The target is molybdenum cofactor guanylyltransferase from Pseudomonadota: MTKQLQLTALILAGGRGMRMGGVDKGLVALQHQRLVEHVLTRVRPQVDQIIISANRSLTQYQDYGYPVLQDQLEGFQGPLSGINEGLKHCTTDWLLVAPCDSPALPTDLASRLGQAIEQQQSRAAIAHDGRYLQPAFSLLHRELQPSLQAYLNAGGRKLGQWLHQQNPSIVDFSDQPDSFINLNSPEQLAQFQLQLKSPSE

The starting binder is a 116-residue nanobody: QLQLVESGGGLVQAGGSMRLSCAASGSVEYSVYGWHRQAPGKQRELVAAIWGSILYYDDSVKGRFTISRDNTKNTVYLQMNSLKVEDTAVYYCARHRLAGSGRSYWGQGTQVTVSS

Computed backbone of the complex, before any changes:
């Protein structure tokens, strides 16, 4: 019997928006839709459930109709606290992590990460865009939650470091590196548009 | 190697409509695709682009042209409505890379001629 992995997506919207003066990046508009709306549209077909990790604008995120989780650590600015809460509350065995500010994220993210999990019998998989490892695009087994809790309790703050300790599968997405571009500002979008007008050879 | 083949061009009267197709030899879902045009004696210009669900249109074509794709047919489209004589050009399909230093791939182009 062939069995698909059952997945909960955790959308990371909990960042402090430090590069944008404290603005909630998930709620920044792009072409009359917010960044998180672009992400949700692309993620929803890939997973069975969605949870949003957010520490502010809770009512606005709740209006999308998905559970919203706040992290439990004061002053923490990384994604690890949101992931820890996602692993605690996940009702599926697998959690797909994705950021809220990559509006062109892969539509085959879950399937390619899941295939690597099955082929390598790993408990974690991370996307690699051909140039950089992308820890915020990962697939995690719920059994990793105690390890993450212990890492946080010991003062650990780096997602990539914790993930590396889990011996993850690294999954090559170098065929679609533009899918991993995050948008931090309207100026960055304008730069991409200008680049398309004078494309590189 | 990616190959792009445009089709659907031809002669059309002003006010008319035309649909261009760009058949790709590989997936069109995960790449940035653009339509460019080059009128006689002018530089090639970006007309429209599609990146995931993100769409770009030059101001001269907004409301008249629509870029789209069919992932099952590996094809990118340009629907052109309310055509004007100044839309006369060779239209090129291109696959672009925003990240890193990857190069663009271009089709051979298809002629669109709009008569008054």
């Amino acid at each position: 019997m062939t069995k698909q992995l059952q997945l909960t997506a955790l959308i990371l919207a909990g960042g402090r928006g430090m590069r944008m003066g404290g603005v909630d990046k998930g709620l920044v508009a792009l072409q009359h839709q917010r960044l998180v709306e672009h992400v949700l549209t692309r993620v929803r077909p890939q997973v069975d459930q969605i949870i949003i990790s957010a520490n502010r604008s809770l009512t606005q995120y709740q209006d999308y109709g998905y559970p919203v989780l706040q992290d439990q650590l004061e002053g923490f600015q990384g994604p690890l606290s949101g992931i820890n809460e996602g692993l605690k509350h996940c009702t599926t065995d697998w959690l797909l992590v994705a950021p809220c500010d990559s509006p062109a994220l892969p539509t085959d993210l879950a399937s390619r990460l899941g295939q690597a999990i099955e082929q390598q019998q790993s408990r974690a998989a991370i996307a690699h865009d051909g140039r950089y490892l992308q820890p915020a695009f990962s697939l995690l087994h719920r059994e990793l939650q105690p390890s993450l809790q212990a890492y946080l309790n010991a003062g650990g703050r780096k997602l990539g470091q914790w993930l590396h300790q889990q011996n993850p599968s690294i999954v090559d997405f170098s065929d679609q590196p533009d899918s991993f571009i995050n948008l931090n500002s309207p100026e960055q979008l304008a730069q991409f548009q200008l680049q398309l007008k004078s494309p590189s050879e | 190697q990616l190959q792009l083949v445009e089709s659907g061009g031809g002669l059309v009267q002003a006010g008319g409509s035309m649909r261009l197709s760009c058949a790709a030899s590989g997936s069109v879902e995960y790449s940035v695709y653009g339509w460019h045009r080059q009128a006689p004696g002018k530089q090639r210009e970006l007309v429209a682009a599609i990146w995931g669900s993100i769409l770009y249109y030059d101001d001269s074509v907004k409301g008249r042209f629509t870029i789209s794709r069919d992932n099952t047919k590996n094809t990118v489209y340009l629907q052109m409505n309310s055509l004007k004589v100044e839309d006369t050009a060779v239209y090129y399909c291109a696959r672009h890379r925003l990240a890193g230093s990857g190069r663009s791939y271009w089709g051979q182009g298809t002629q669109v001629t709009v008569s008054s």

Numbering runs sequentially along each chain, not by an antibody scheme. The site on the target combines nonpolar residues (Leu30, Pro103, Ala104, Ile181, Leu183, Phe192, Leu196) with polar ones such as His38, Arg42, Gln176 and Asp178, and extends along the C-terminal tail, Pro199 to Glu201. All structures and effects described here are a model's predictions, plausible but untested by experiment.

The first step is S53T+S101Y. In the binder, Ser53 of CDR2 hydrogen-bonds to target His38, while Ser101 of CDR3 has no lasting partner. The pair ranks worse than the start. Thr53 keeps the bond and Tyr101 reaches target Arg131, but binder Leu98 stops packing against target Asp178. These contacts do not clearly explain the loss.

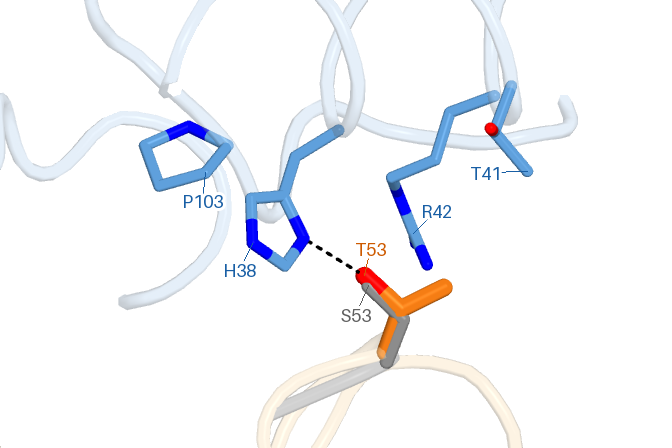
S53T, with the old side chain gray, the new one orange, and target His38, Thr41, Arg42 and Pro103 blue. Each close-up shows one of several predicted models, with close polar atoms joined by dashes; the text follows the consensus of the predictions, so the two can differ.

G52Y+S101H changes Ser101 again, along with Gly52, which grazes target Arg42. Computed binding goes down, and the binder can no longer be placed reliably. Tyrosine may be too large for the space at 52, though there are no contacts to check this against.

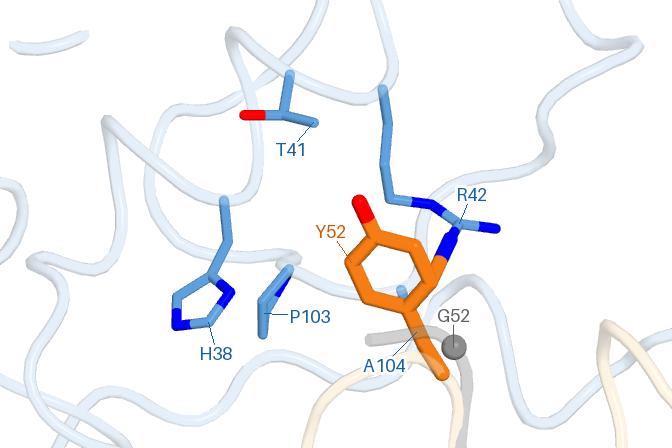
G52Y near target His38, Arg42, Pro103 and Ala104.

Y30H+Y56I replaces two tyrosines. Tyr30 in CDR1 hydrogen-bonds to target Thr107 and Asp108 and leans on Gln176, while Tyr56 in CDR2 lies against target Gln193 and Lys197. The change is predicted to be advantageous and becomes the working design. His30 hydrogen-bonds to Thr107 and Gln176, and Ile56 keeps the Gln193 contact. A compact ring that can donate and accept hydrogen bonds may suit this polar patch, but either substitution could be responsible.

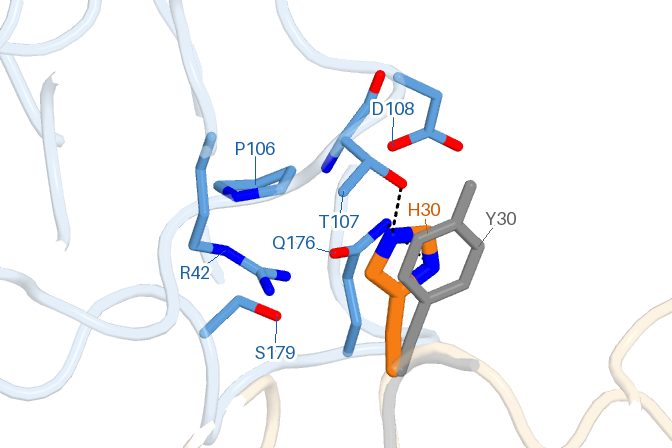
Y30H beside target Thr107, Asp108 and Gln176.

In E29D+H30Y+H96L, Glu29 starts out bonded to target Thr107, His30 to Thr107 and Gln176, and His96 of CDR3 rests on target Leu196 and Pro199. The calculation strongly disfavors the set. Asp29 hardly reaches Thr107, Tyr30 packs against Gln176 without hydrogen bonds, and Leu96 holds only Pro199. Lost polar contacts and thinner packing probably both contribute.

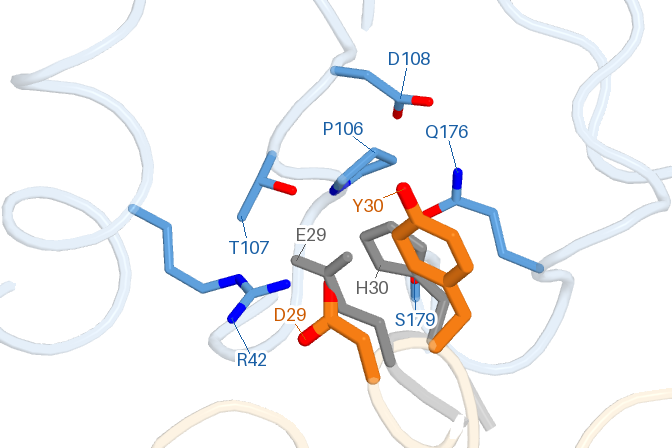
H30Y and E29D with target Thr107, Asp108 and Gln176.

Next comes G52A+H96I+R97S. Gly52 skims target Arg42 and Ala104, His96 covers Leu196 and Pro199, and Arg97 lies on target Pro177 and forms a salt bridge with Asp178. Computed binding goes up, and all three are carried forward. Ala52 now packs against Arg42 and Ala104, Ile96 keeps both partners, and Ser97 gives up the salt bridge. Binder His36 also gains a hydrogen bond to the Leu196 backbone, and binder Trp51 meets target Pro103, although His30 lets go of Thr107. Better nonpolar fit seems to outweigh the polar losses.

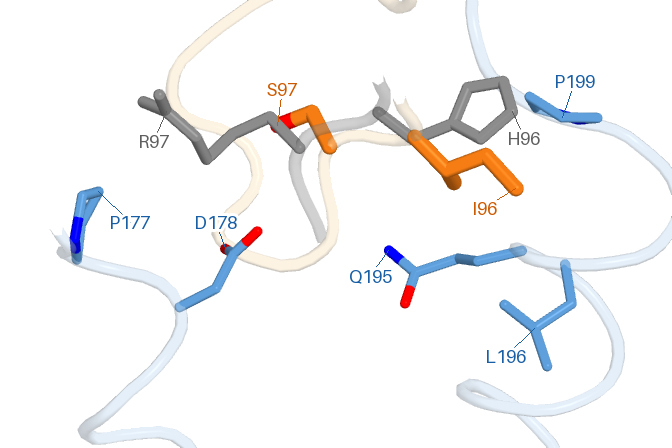
H96I and R97S among target Pro177, Asp178, Leu196 and Pro199.

Y33M+I96T+S104F alters Tyr33, which has no persistent contact, Ile96 on target Leu196 and Pro199, and Ser104, which hydrogen-bonds to the backbone of target Ser200. It ranks worse than the working design. Met33 stays unengaged, Thr96 barely reaches the target, and Phe104 settles on Leu196 and Pro199 without the Ser200 bonds. The ring apparently cannot make up for what isoleucine and serine supply.

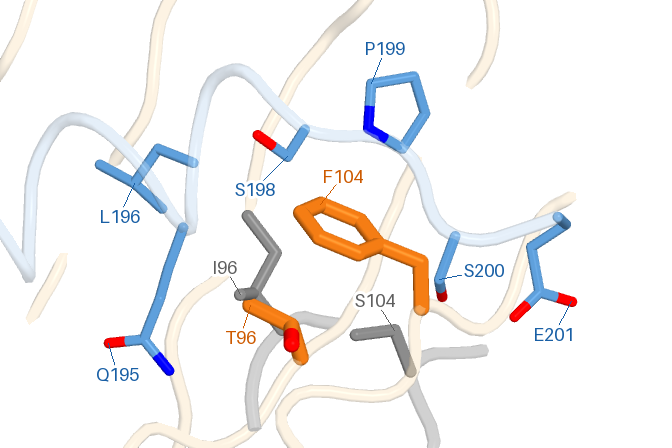
S104F and I96T by target Leu196, Pro199 and Ser200.

Before H30N+S53G+I96L, His30 bonds to target Gln176, Ser53 now only brushes target His38 and Arg42, and Ile96 spans Leu196 and Pro199. The step is predicted to diminish binding sharply. Asn30 keeps Gln176 and adds a bond to Arg42, and Gly53 makes little contact. Leu96 again misses Leu196, which suggests that side-chain shape matters here as well as hydrophobicity.

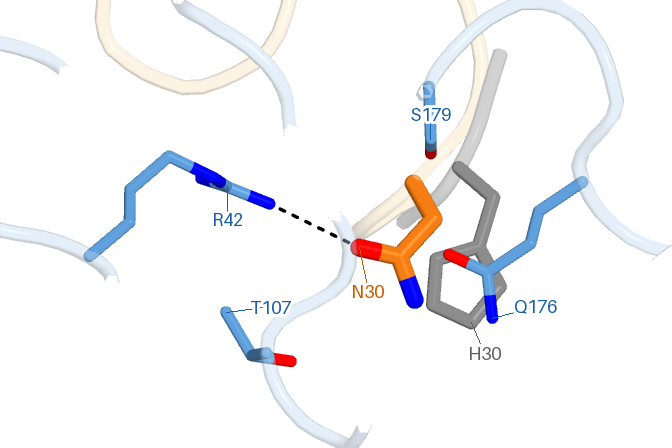
H30N with target Arg42, Thr107, Gln176 and Ser179.

L55D+I96N+S104Y involves Leu55, in glancing contact with target Gln31, plus Ile96 on target Leu196 and Pro199 and Ser104 on Ser200. Computed binding drops a long way. Asp55 remains peripheral, Asn96 leaves both nonpolar partners, and Tyr104 trades the Ser200 bonds for contact with Pro199. A polar residue at 96 and a ring at 104 again look a poor match for the tail.

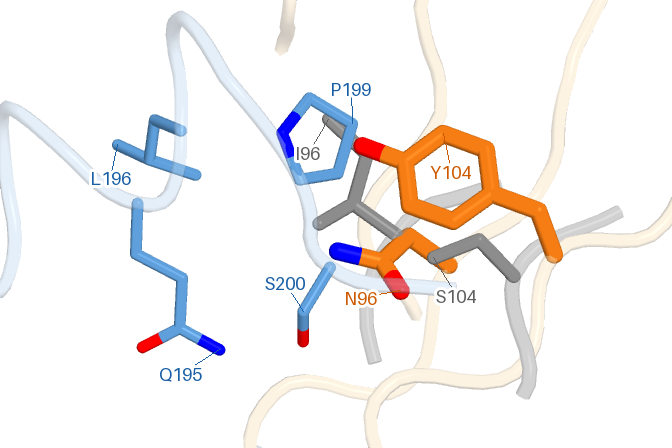
S104Y and I96N near target Gln195, Leu196, Pro199 and Ser200.

In V32I+S53G+R103S, Val32 of CDR1 scarcely reaches target Asp178 and Leu196, Ser53 skims target His38 and Arg42, and Arg103 of CDR3 lies against target Glu201. The combination is predicted to boost binding and becomes the working design. Ile32 packs against target Phe192, Ser103 hydrogen-bonds to the Glu201 backbone, and binder Trp51 bonds to the Asp178 backbone. Isoleucine's extra carbon plausibly fills a gap. Gly53, still marginal, has appeared in both a loss and a gain, so its own effect is unclear.

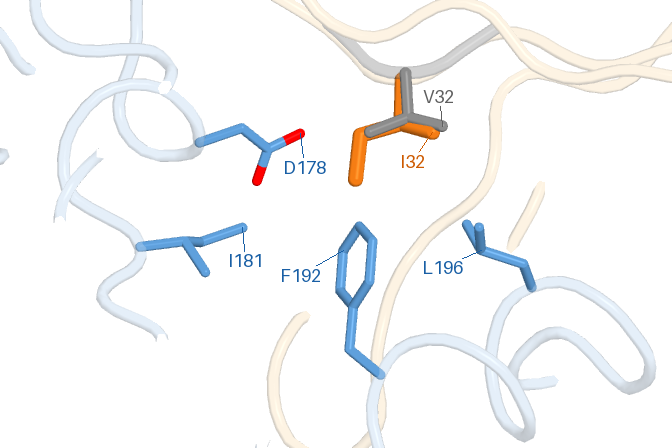
V32I among target Asp178, Ile181, Phe192 and Leu196.

G100R+G102Y puts side chains on two CDR3 glycines. The Gly100 backbone hydrogen-bonds to target Arg131, and Gly102 grazes target Ser200. This is disfavored by the calculation. Arg100 has no stable contact and Tyr102 adds nothing. The loop may need glycine's flexibility, and a positive charge near Arg131 is unlikely to help.

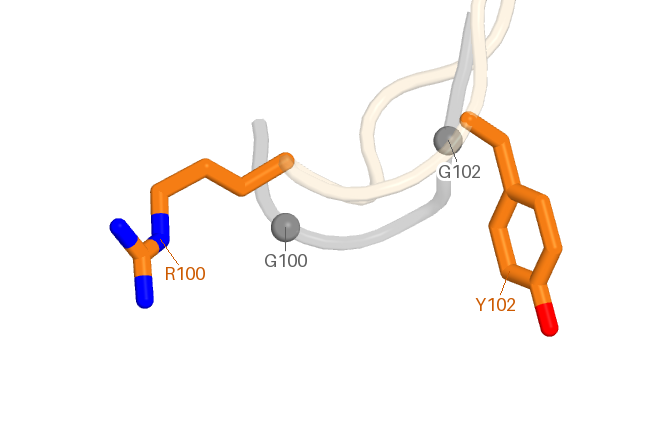
G102Y and G100R, with no target residue near enough to be drawn.

G100S+S104R acts on Gly100 and Ser104, bonded to target Arg131 and Ser200 respectively. It ranks far worse. Ser100 also loses Arg131, consistent with a need for glycine. Arg104 abandons Ser200 for target Gln195 and Ser198, while Ile96 loses Pro199 and Ser103 loses Glu201, as though the target's tail has been displaced.

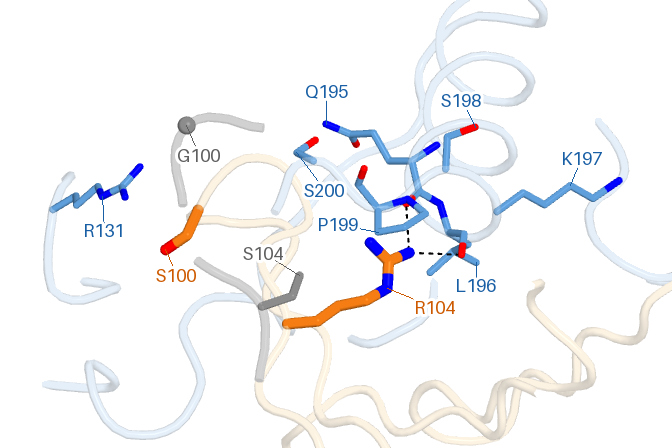
S104R and G100S with target Arg131, Gln195, Ser198 and Ser200.

With S31I+A52P+L98T, the outgoing residues are Ser31, just touching target Asp178, Ala52 on target Ala104, and Leu98, which lies against target Phe192 and Gln195 and bonds to Ser200 through its backbone. The result is predicted to be very damaging. Ile31 gains target Pro177 and Pro52 a backbone bond to Arg42, while Thr98 keeps its packing partners but loses Ser200. Proline may strain CDR2, or threonine may cover Phe192 less well; the contacts do not settle it.

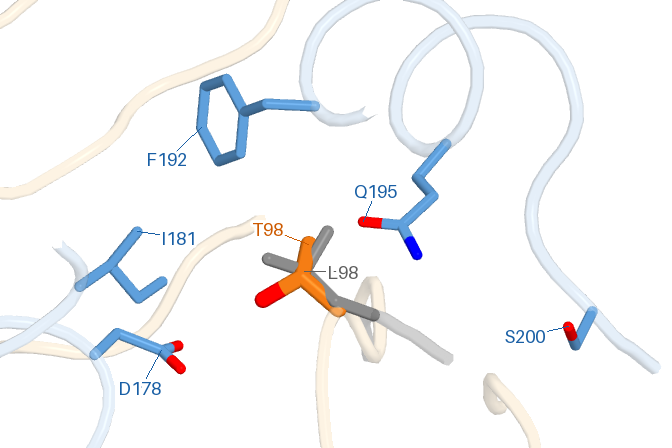
L98T beside target Ile181, Phe192, Gln195 and Ser200.

I96W+L98M exchanges hydrophobic residues in CDR3, Ile96 on target Leu196 and Pro199 and Leu98 on target Phe192 and Gln195. Computed binding falls steeply. Both replacements keep those partners, with Trp96 adding a bond to the Gln195 backbone and Met98 reaching target Ile181. However, binder positions 51, 98 and 103 lose their hydrogen bonds to Asp178, Ser200 and Glu201 respectively. Extra bulk may be wedging the neighboring contacts apart.

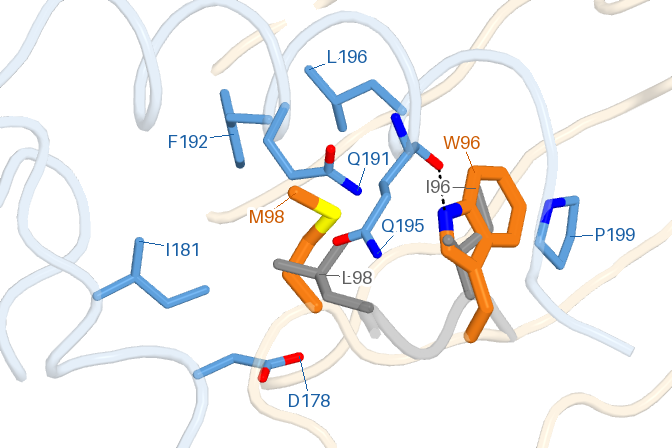
L98M and I96W among target Ile181, Phe192, Gln195, Leu196 and Pro199.

S31G+A52L+I54L takes in Ser31 near target Asp178, Ala52 on target Ala104, and Ile54, which nestles among target Leu30, Gln31, His38 and Pro103. The variant ranks much worse. Gly31 stays marginal and Leu52 adds contacts with target Arg42 and Ser179, but Leu54 shifts from Leu30 and Gln31 toward Ala104, and binder Trp51 loses target Leu183. The leucines probably disturb the seating of CDR2.

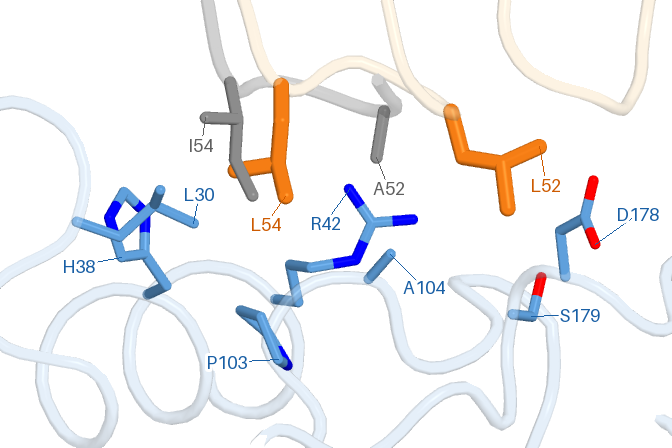
I54L and A52L with target Leu30, His38, Arg42, Pro103 and Ala104.

In W51G+S97T+L98K, Trp51 starts against target Pro103, Ala104, Ile181, Leu183 and Phe192. Ser97 and Leu98 bond through their backbones to target Ser200, and Leu98 also covers Phe192 and Gln195. Predicted binding is greatly diminished, and no dependable pose emerges. Removing the indole and bringing a charge to a nonpolar surface are both likely costs, though they cannot be separated.

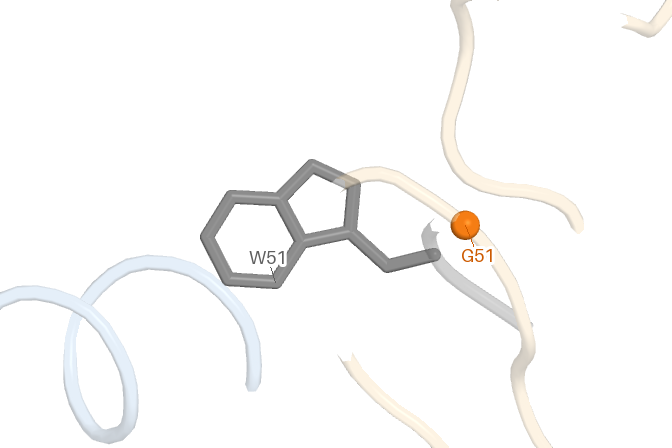
W51G, with the old binder laid onto the new pose and no target residue near enough to be drawn.

I56T+S104R changes Ile56, by now against target Gln31 and Leu196, and Ser104, bonded to target Ser200. The calculation disfavors it heavily. Thr56 only grazes its partners, and Arg104 swaps Ser200 for the backbones of target Gln195, Leu196 and Ser198. Binder His36 and Trp51 lose their bonds to the target backbone, so the new bonds seem to come at the expense of the existing fit.

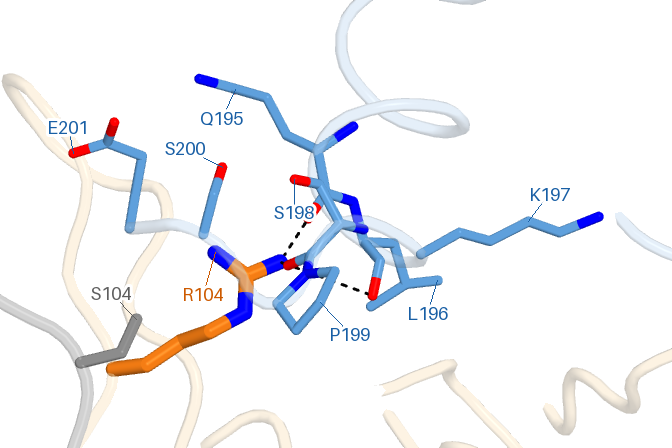
S104R along target Gln195, Leu196, Ser198, Ser200 and Glu201.

The best design overall carries Y30H+V32I+G52A+S53G+Y56I+H96I+R97S+R103S, ranks far better than the start, and has a confidently predicted interface: QLQLVESGGGLVQAGGSMRLSCAASGSVEHSIYGWHRQAPGKQRELVAAIWAGILIYDDSVKGRFTISRDNTKNTVYLQMNSLKVEDTAVYYCARISLAGSGSSYWGQGTQVTVSS

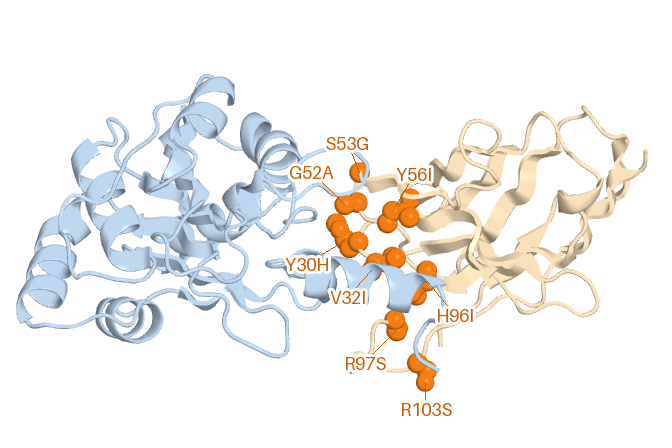
The final complex, with the target pale blue, the binder pale orange, and side chains that differ from the start as orange spheres.

The predictions favor a binder that fits the target's nonpolar surface closely and hydrogen-bonds along its tail, although every substitution came with others, so single-position preferences are inferences. On the binder, Trp51 is the centerpiece, with Ile32 and Leu98 joining it on target Phe192. CDR2 does best with a small alanine at 52 and isoleucines at 54 and 56, and histidine at 30 suits target Gln176. Isoleucine is favored at 96, where it covers target Leu196 and Pro199 with help from framework His36, Leu46 and Trp106. Elsewhere CDR3 does best with small residues: serines at 97, 103 and 104 to pair with target Ser200 and Glu201, and glycine at 100 for target Arg131.

The calculation argues against removing Trp51, putting proline or a large residue at 52, using leucine, tryptophan or a small polar residue at 96, replacing Leu98, or adding bulk at 104. On this surface, a new contact seldom improves predicted binding if it costs the hydrogen bonds to the tail.